# Mutating a helical minibinder against a betaproteobacterial cytochrome c domain protein

Target, a cytochrome c domain-containing protein from Betaproteobacteria: MMRRAVFALFLPFTAGVALAEDGKAIYDAHCAACHQPDGGGALGLAPPLQGTLGKRLATPAGRQYVPGVVLSGLAGKLVSKGVTYTGVMPSWQQLSDAELAAVVNHVLTTFNTAELPPGHQPLSAETFTQLREKKPTAKDLRAWRAESEPKSE

Starting binder, a 69-residue minibinder: SEEKEAEVEELERDGKEHVERFEALLEKIRRDAESGSASEAERREDERMAKLYPMSIALFAERIRKLQQ

The site consisted mostly of target loops, with one patch around Q36, A42 and L45 and another around A75, T86, V88 and P90. The binder's first helix presented D14, H18 and R21. From its second helix, R48, M49, L52 and Y53 met the first patch, while L59, F60 and R63 met the other.

All structures and outcomes here were computed, and none was measured. Each variant was built on and compared with the reference, the best design up to that point.

## D14E, R48E and L52F

The mutations D to E at position 14, R to E at 48 and L to F at 52 were strongly disfavored by the calculation. The binder could no longer be placed reliably. Its D14, R48 and L52 had touched target T86, Q36 and L45, respectively, so lengthening, charge reversal or added bulk could each have been responsible.

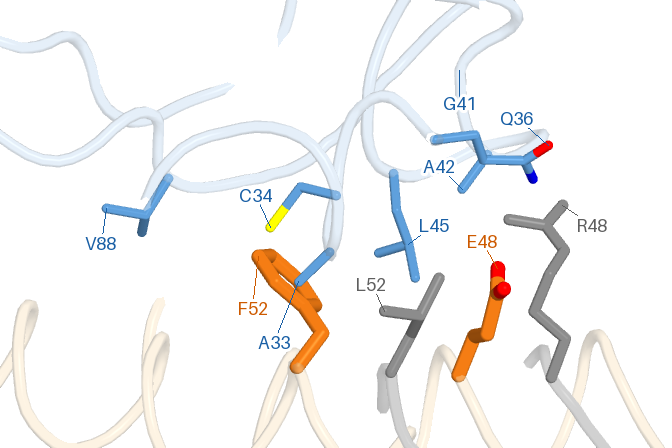
Binder L52F and R48E near target Q36, A42 and L45, with old side chains gray, new ones orange and target residues blue. The close-ups each come from a single predicted structure, whose polar contacts are dashed; the text counts only contacts that most of the models share.

## R13V, L52D and F60M

Changing R to V at position 13, L to D at 52 and F to M at 60 was predicted to diminish binding sharply. Binder position 13 made no steady contact, and M60 still covered target G87 and V88. Binder D52, however, left target L45 for A42, and R21 lost its hydrogen bond to the target G44 backbone. A carboxylate probably suited this nonpolar patch poorly.

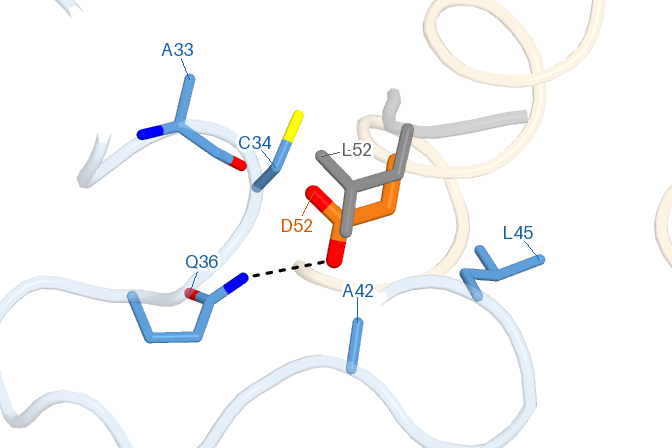
Binder L52D beside target A42 and L45.

## H18N, R48F and S56I

The calculation favored H to N at position 18, R to F at 48 and S to I at 56, and this variant became the reference. Binder F48 gave up arginine's hydrogen bond to target Q36 but lay against both Q36 and A42. Binder I56 packed against target L45, which serine had only grazed, while N18 released L45 and hydrogen-bonded to the target T86 backbone.

Elsewhere, binder D14 and E17 engaged target K77, the latter through a salt bridge, and R21 lost its backbone bond. Better nonpolar coverage may have helped, but no single mutation could be credited.

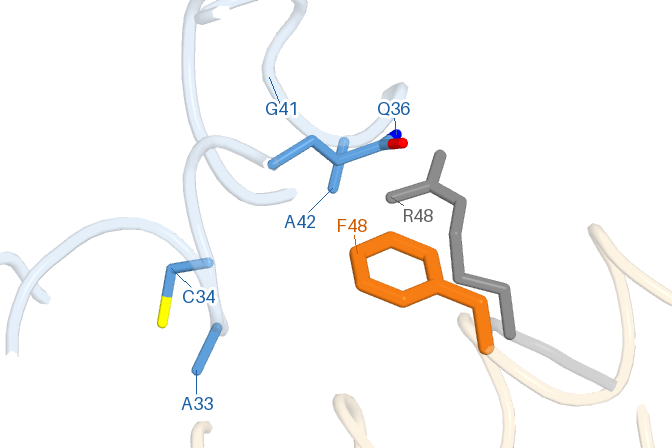
Binder R48F beside target Q36 and A42.

## L59M, E62M and R65A

With L to M at position 59, E to M at 62 and R to A at 65, predicted binding fell steeply. Binder L59 had rested on target V88 and P90, whereas methionine only brushed V88. The other two positions had no steady contacts, pointing to the loss of leucine's branched shape as the likely cause.

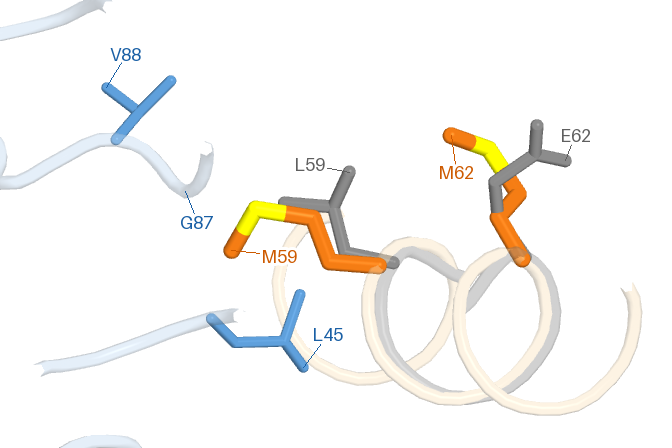
Binder L59M and E62M near target G87 and V88, with the old binder laid onto the new pose.

## D14F, L59Q and R63M

The variant with D to F at position 14, L to Q at 59 and R to M at 63 was heavily disfavored by the calculation. Binder F14 added contact with target G76, and M63 with target V88. But the salt bridges from binder positions 14 and 17 to target K77 disappeared, and Q59 no longer reached target P90. The extra packing apparently did not compensate.

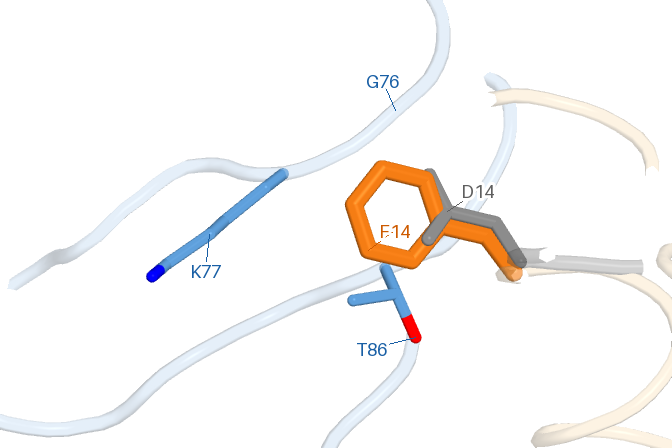
Binder D14F beside target G76, K77 and T86.

## K4R, E27G and M49L

Together, K to R at position 4, E to G at 27 and M to L at 49 were predicted to boost binding, and all were carried into the new reference. Binder L49 kept methionine's contact with target A42 but lost that with L45, and the other two positions had no steady partner. The contacts did not explain the gain.

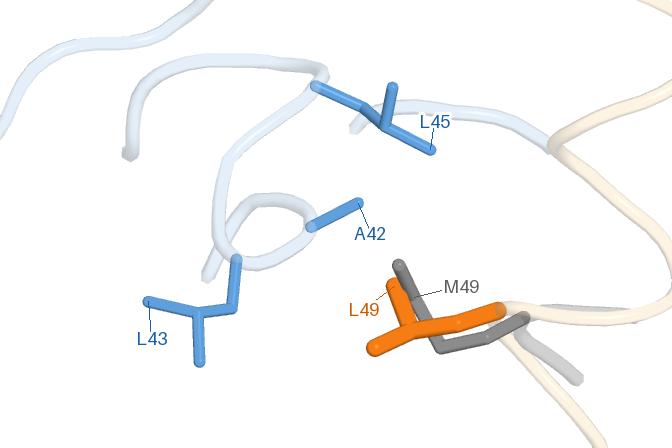
Binder M49L beside target A42, L43 and L45.

## E45L, I56L and R63M

The calculation strongly disfavored E to L at position 45, I to L at 56 and R to M at 63, finding no dependable binding mode. Binder E45 had skimmed target L43, I56 had lain against target L45 and G87, and R63 against target A75. All the replacements were nonpolar, so hydrophobicity alone was evidently insufficient.

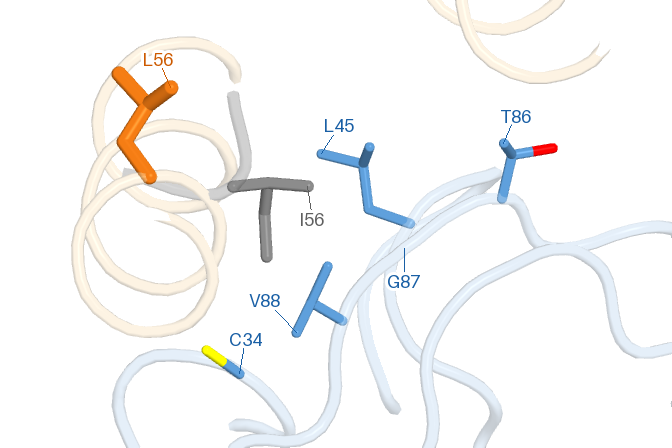
Binder I56L near target L45 and G87, with the variant laid onto the earlier pose.

## R21H, Y53D and L59E

Predicted binding was greatly diminished by R to H at position 21, Y to D at 53 and L to E at 59, and the placement became uncertain. Binder R21 had been marginal, but Y53 had covered target L45, and L59 target V88 and P90. Burying acids against both nonpolar patches would probably be costly.

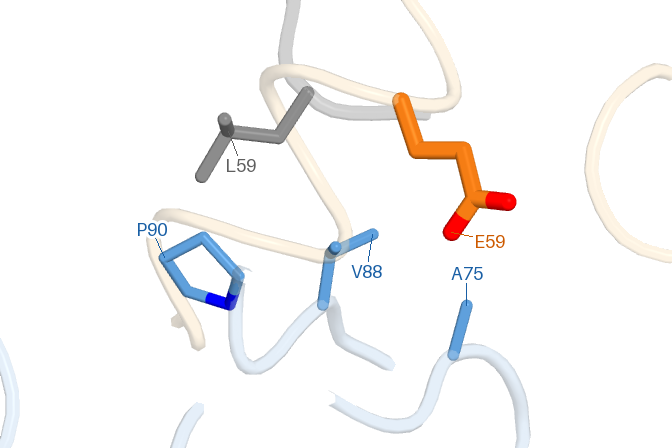
Binder L59E near target V88 and P90, with the variant laid onto the earlier pose.

## E12K, G27E and F48R

Mutating E to K at position 12, G to E at 27 and F to R at 48 was disfavored by the calculation. Binder R48 still touched target Q36 and gained a hydrogen bond to the G41 backbone, but lost A42. As the only change at a steady contact, it suggested that a ring served better here than a hydrogen bond, although the reversion at binder position 27 may also have mattered.

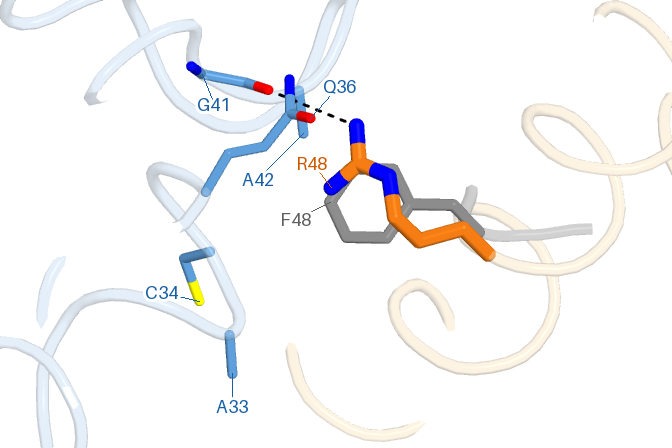
Binder F48R beside target Q36, G41 and A42.

## E3Q, L11I and L59F

A large drop in predicted binding followed E to Q at position 3, L to I at 11 and L to F at 59, with no trustworthy model of the complex. Binder E3 had only grazed target K139, while L11 had sat against target A75 and L59 against target V88 and P90. Altered branching at 11 or a bulky ring at 59 may have spoiled the fit.

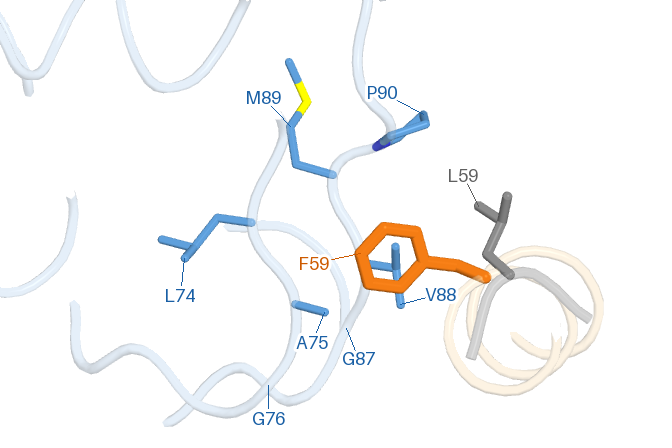
Binder L59F near target A75, V88 and P90, with the variant laid onto the earlier pose.

## E9A, R30K and E45Y

Introducing E to A at position 9, R to K at 30 and E to Y at 45 left predicted binding about the same, so the reference stayed. Binder Y45 packed against target L43, which glutamate had hardly reached, and hydrogen-bonded to its backbone. The other positions made no steady contacts, and the added interactions brought no net benefit.

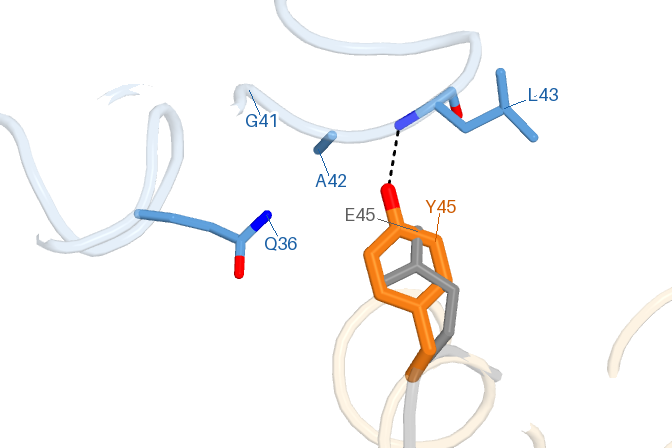
Binder E45Y beside target A42 and L43.

## L11N, L52M and Y53L

The combination of L to N at position 11, L to M at 52 and Y to L at 53 was strongly disfavored, and the calculation gave no reliable complex. Binder L52 had spanned target C34 and L45, with Y53 also against that leucine. Reshaping this pair, or putting a polar amide beside target A75, could have undone the packing.

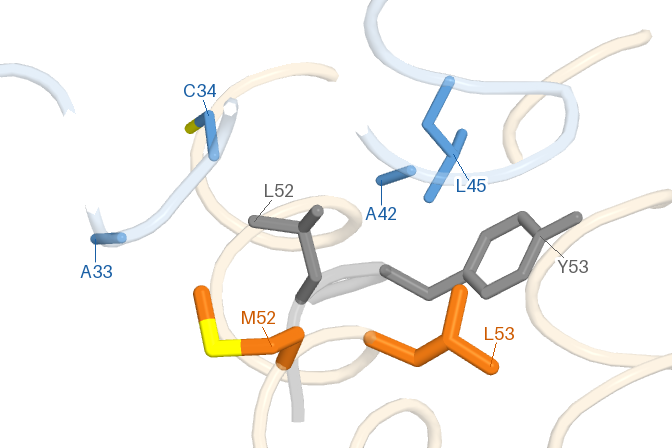
Binder L52M and Y53L near target C34 and L45, with the variant laid onto the earlier pose.

## L11H, L49A and Y53W

Swapping L to H at position 11, L to A at 49 and Y to W at 53 was predicted to diminish binding severely, leaving the orientation unresolved. Histidine brought polarity to the contact with target A75. Alanine was possibly too short to cover target A42, and tryptophan too large beside target L45.

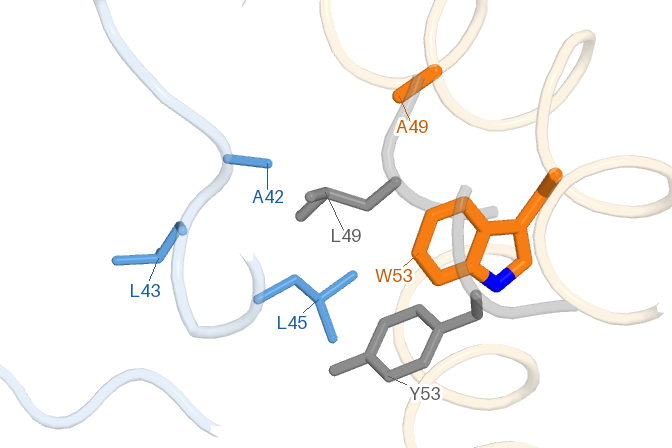
Binder Y53W and L49A near target A42 and L45, with the variant laid onto the earlier pose.

## E17Q, F48G and I56V

The calculation heavily disfavored E to Q at position 17, F to G at 48 and I to V at 56. Binder Q17 reduced the salt bridge with target K77 to a hydrogen bond, G48 lost target Q36 and A42, and V56 kept target L45 but not G87. Binder L11 and D14 also lost packing against target A75 and K77, respectively. Glycine may additionally have destabilized the helix.

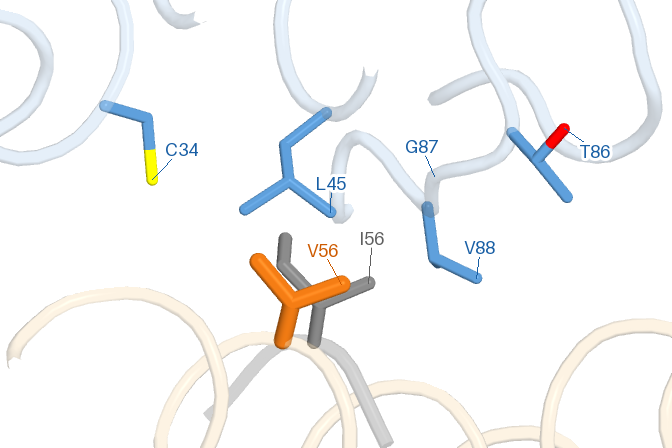
Binder I56V beside target L45 and G87.

## E45T, L52Y and Y53L

For E to T at position 45, L to Y at 52 and Y to L at 53, predicted binding was far weaker and no convincing arrangement emerged. Binder position 45 had been peripheral and had tolerated tyrosine. The likelier problem was exchanging the leucine and the ring that both packed against target L45.

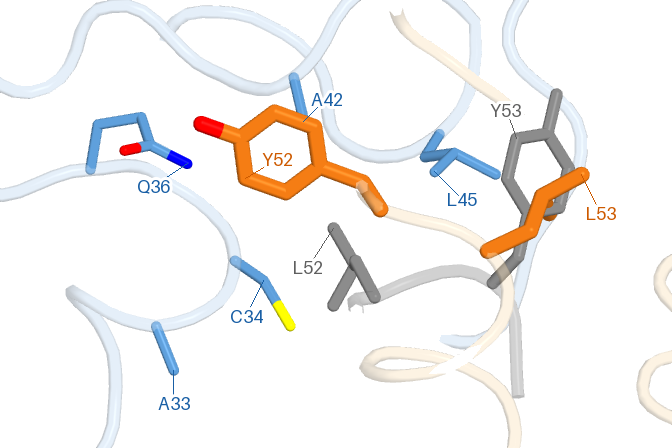
Binder L52Y and Y53L near target C34, A42 and L45.

## E12R, G15S and I56S

The calculation was essentially indifferent to E to R at position 12, G to S at 15 and I to S at 56, and the reference was retained. Binder positions 12 and 15 had no steady contacts. Binder S56 only skimmed target L45 and T86 through V88, while F60 gained target G76. Isoleucine was therefore dispensable in this combination, which cautioned against blaming its loss for earlier drops.

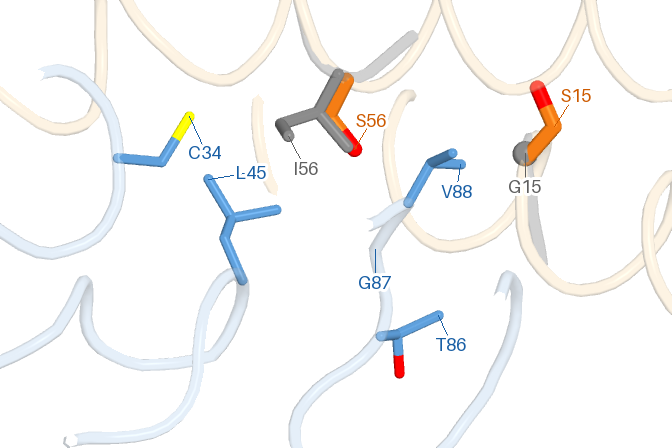
Binder I56S and G15S near target L45, T86, G87 and V88.

## L11Y, D14Q and L59I

The mutations L to Y at position 11, D to Q at 14 and L to I at 59 were predicted to diminish binding greatly, with no credible docking. Binder Q14 lacked the charge that had paired with target K77. Tyrosine may have crowded target A75, and isoleucine may have fitted target V88 and P90 poorly.

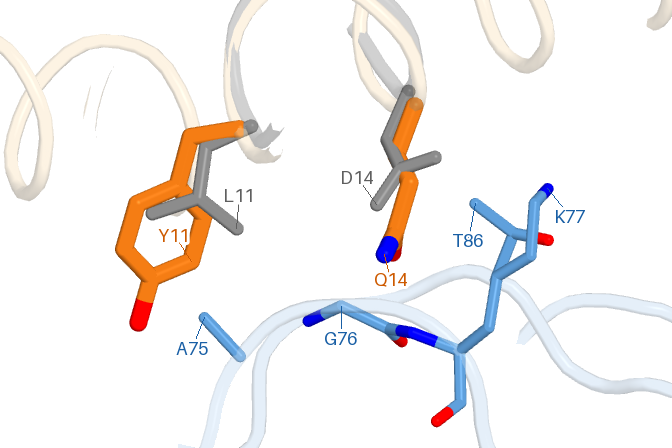
Binder D14Q and L11Y near target A75, K77 and T86, with the variant laid onto the earlier pose.

## The resulting design

The best design overall: SEEREAEVEELERDGKENVERFEALLGKIRRDAESGSASEAERREDEFLAKLYPMIIALFAERIRKLQQ

It combined the mutations at binder positions 18, 48 and 56 with those at 4, 27 and 49. The calculation favored it over the start and modelled its interface with confidence.

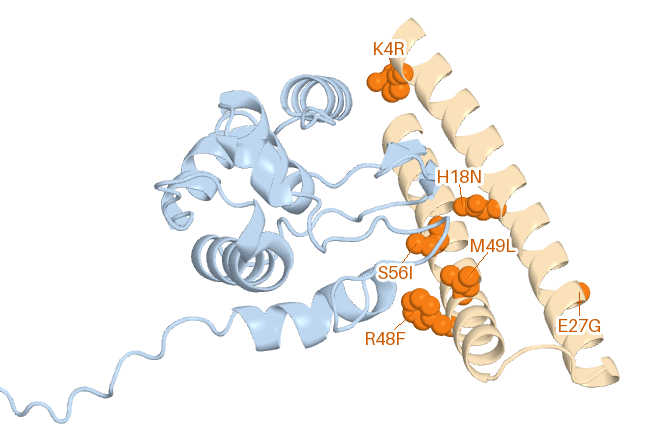
The final complex, with the target pale blue, the binder pale orange and side chains differing from the start as orange spheres.

## What this target wants

The predictions favored closely fitted nonpolar side chains: binder F48 and L49 over target A42, L52 and Y53 around target L45, L59 and F60 on target V88, and L11 against target A75, which R63 also touched. The favored polar contacts were acids at binder positions 14 and 17 facing target K77, and N18 bonding to the target T86 backbone. Binder position 45 accepted glutamate or tyrosine, and 56 isoleucine or serine.

Every variant altering binder position 11, 14, 52, 53 or 59 was strongly disfavored, although always alongside other mutations. The predictions thus argued against acids on the nonpolar patches, neutralizing the partners of target K77, removing the ring at binder position 48, and assuming that one hydrophobic shape can stand in for another.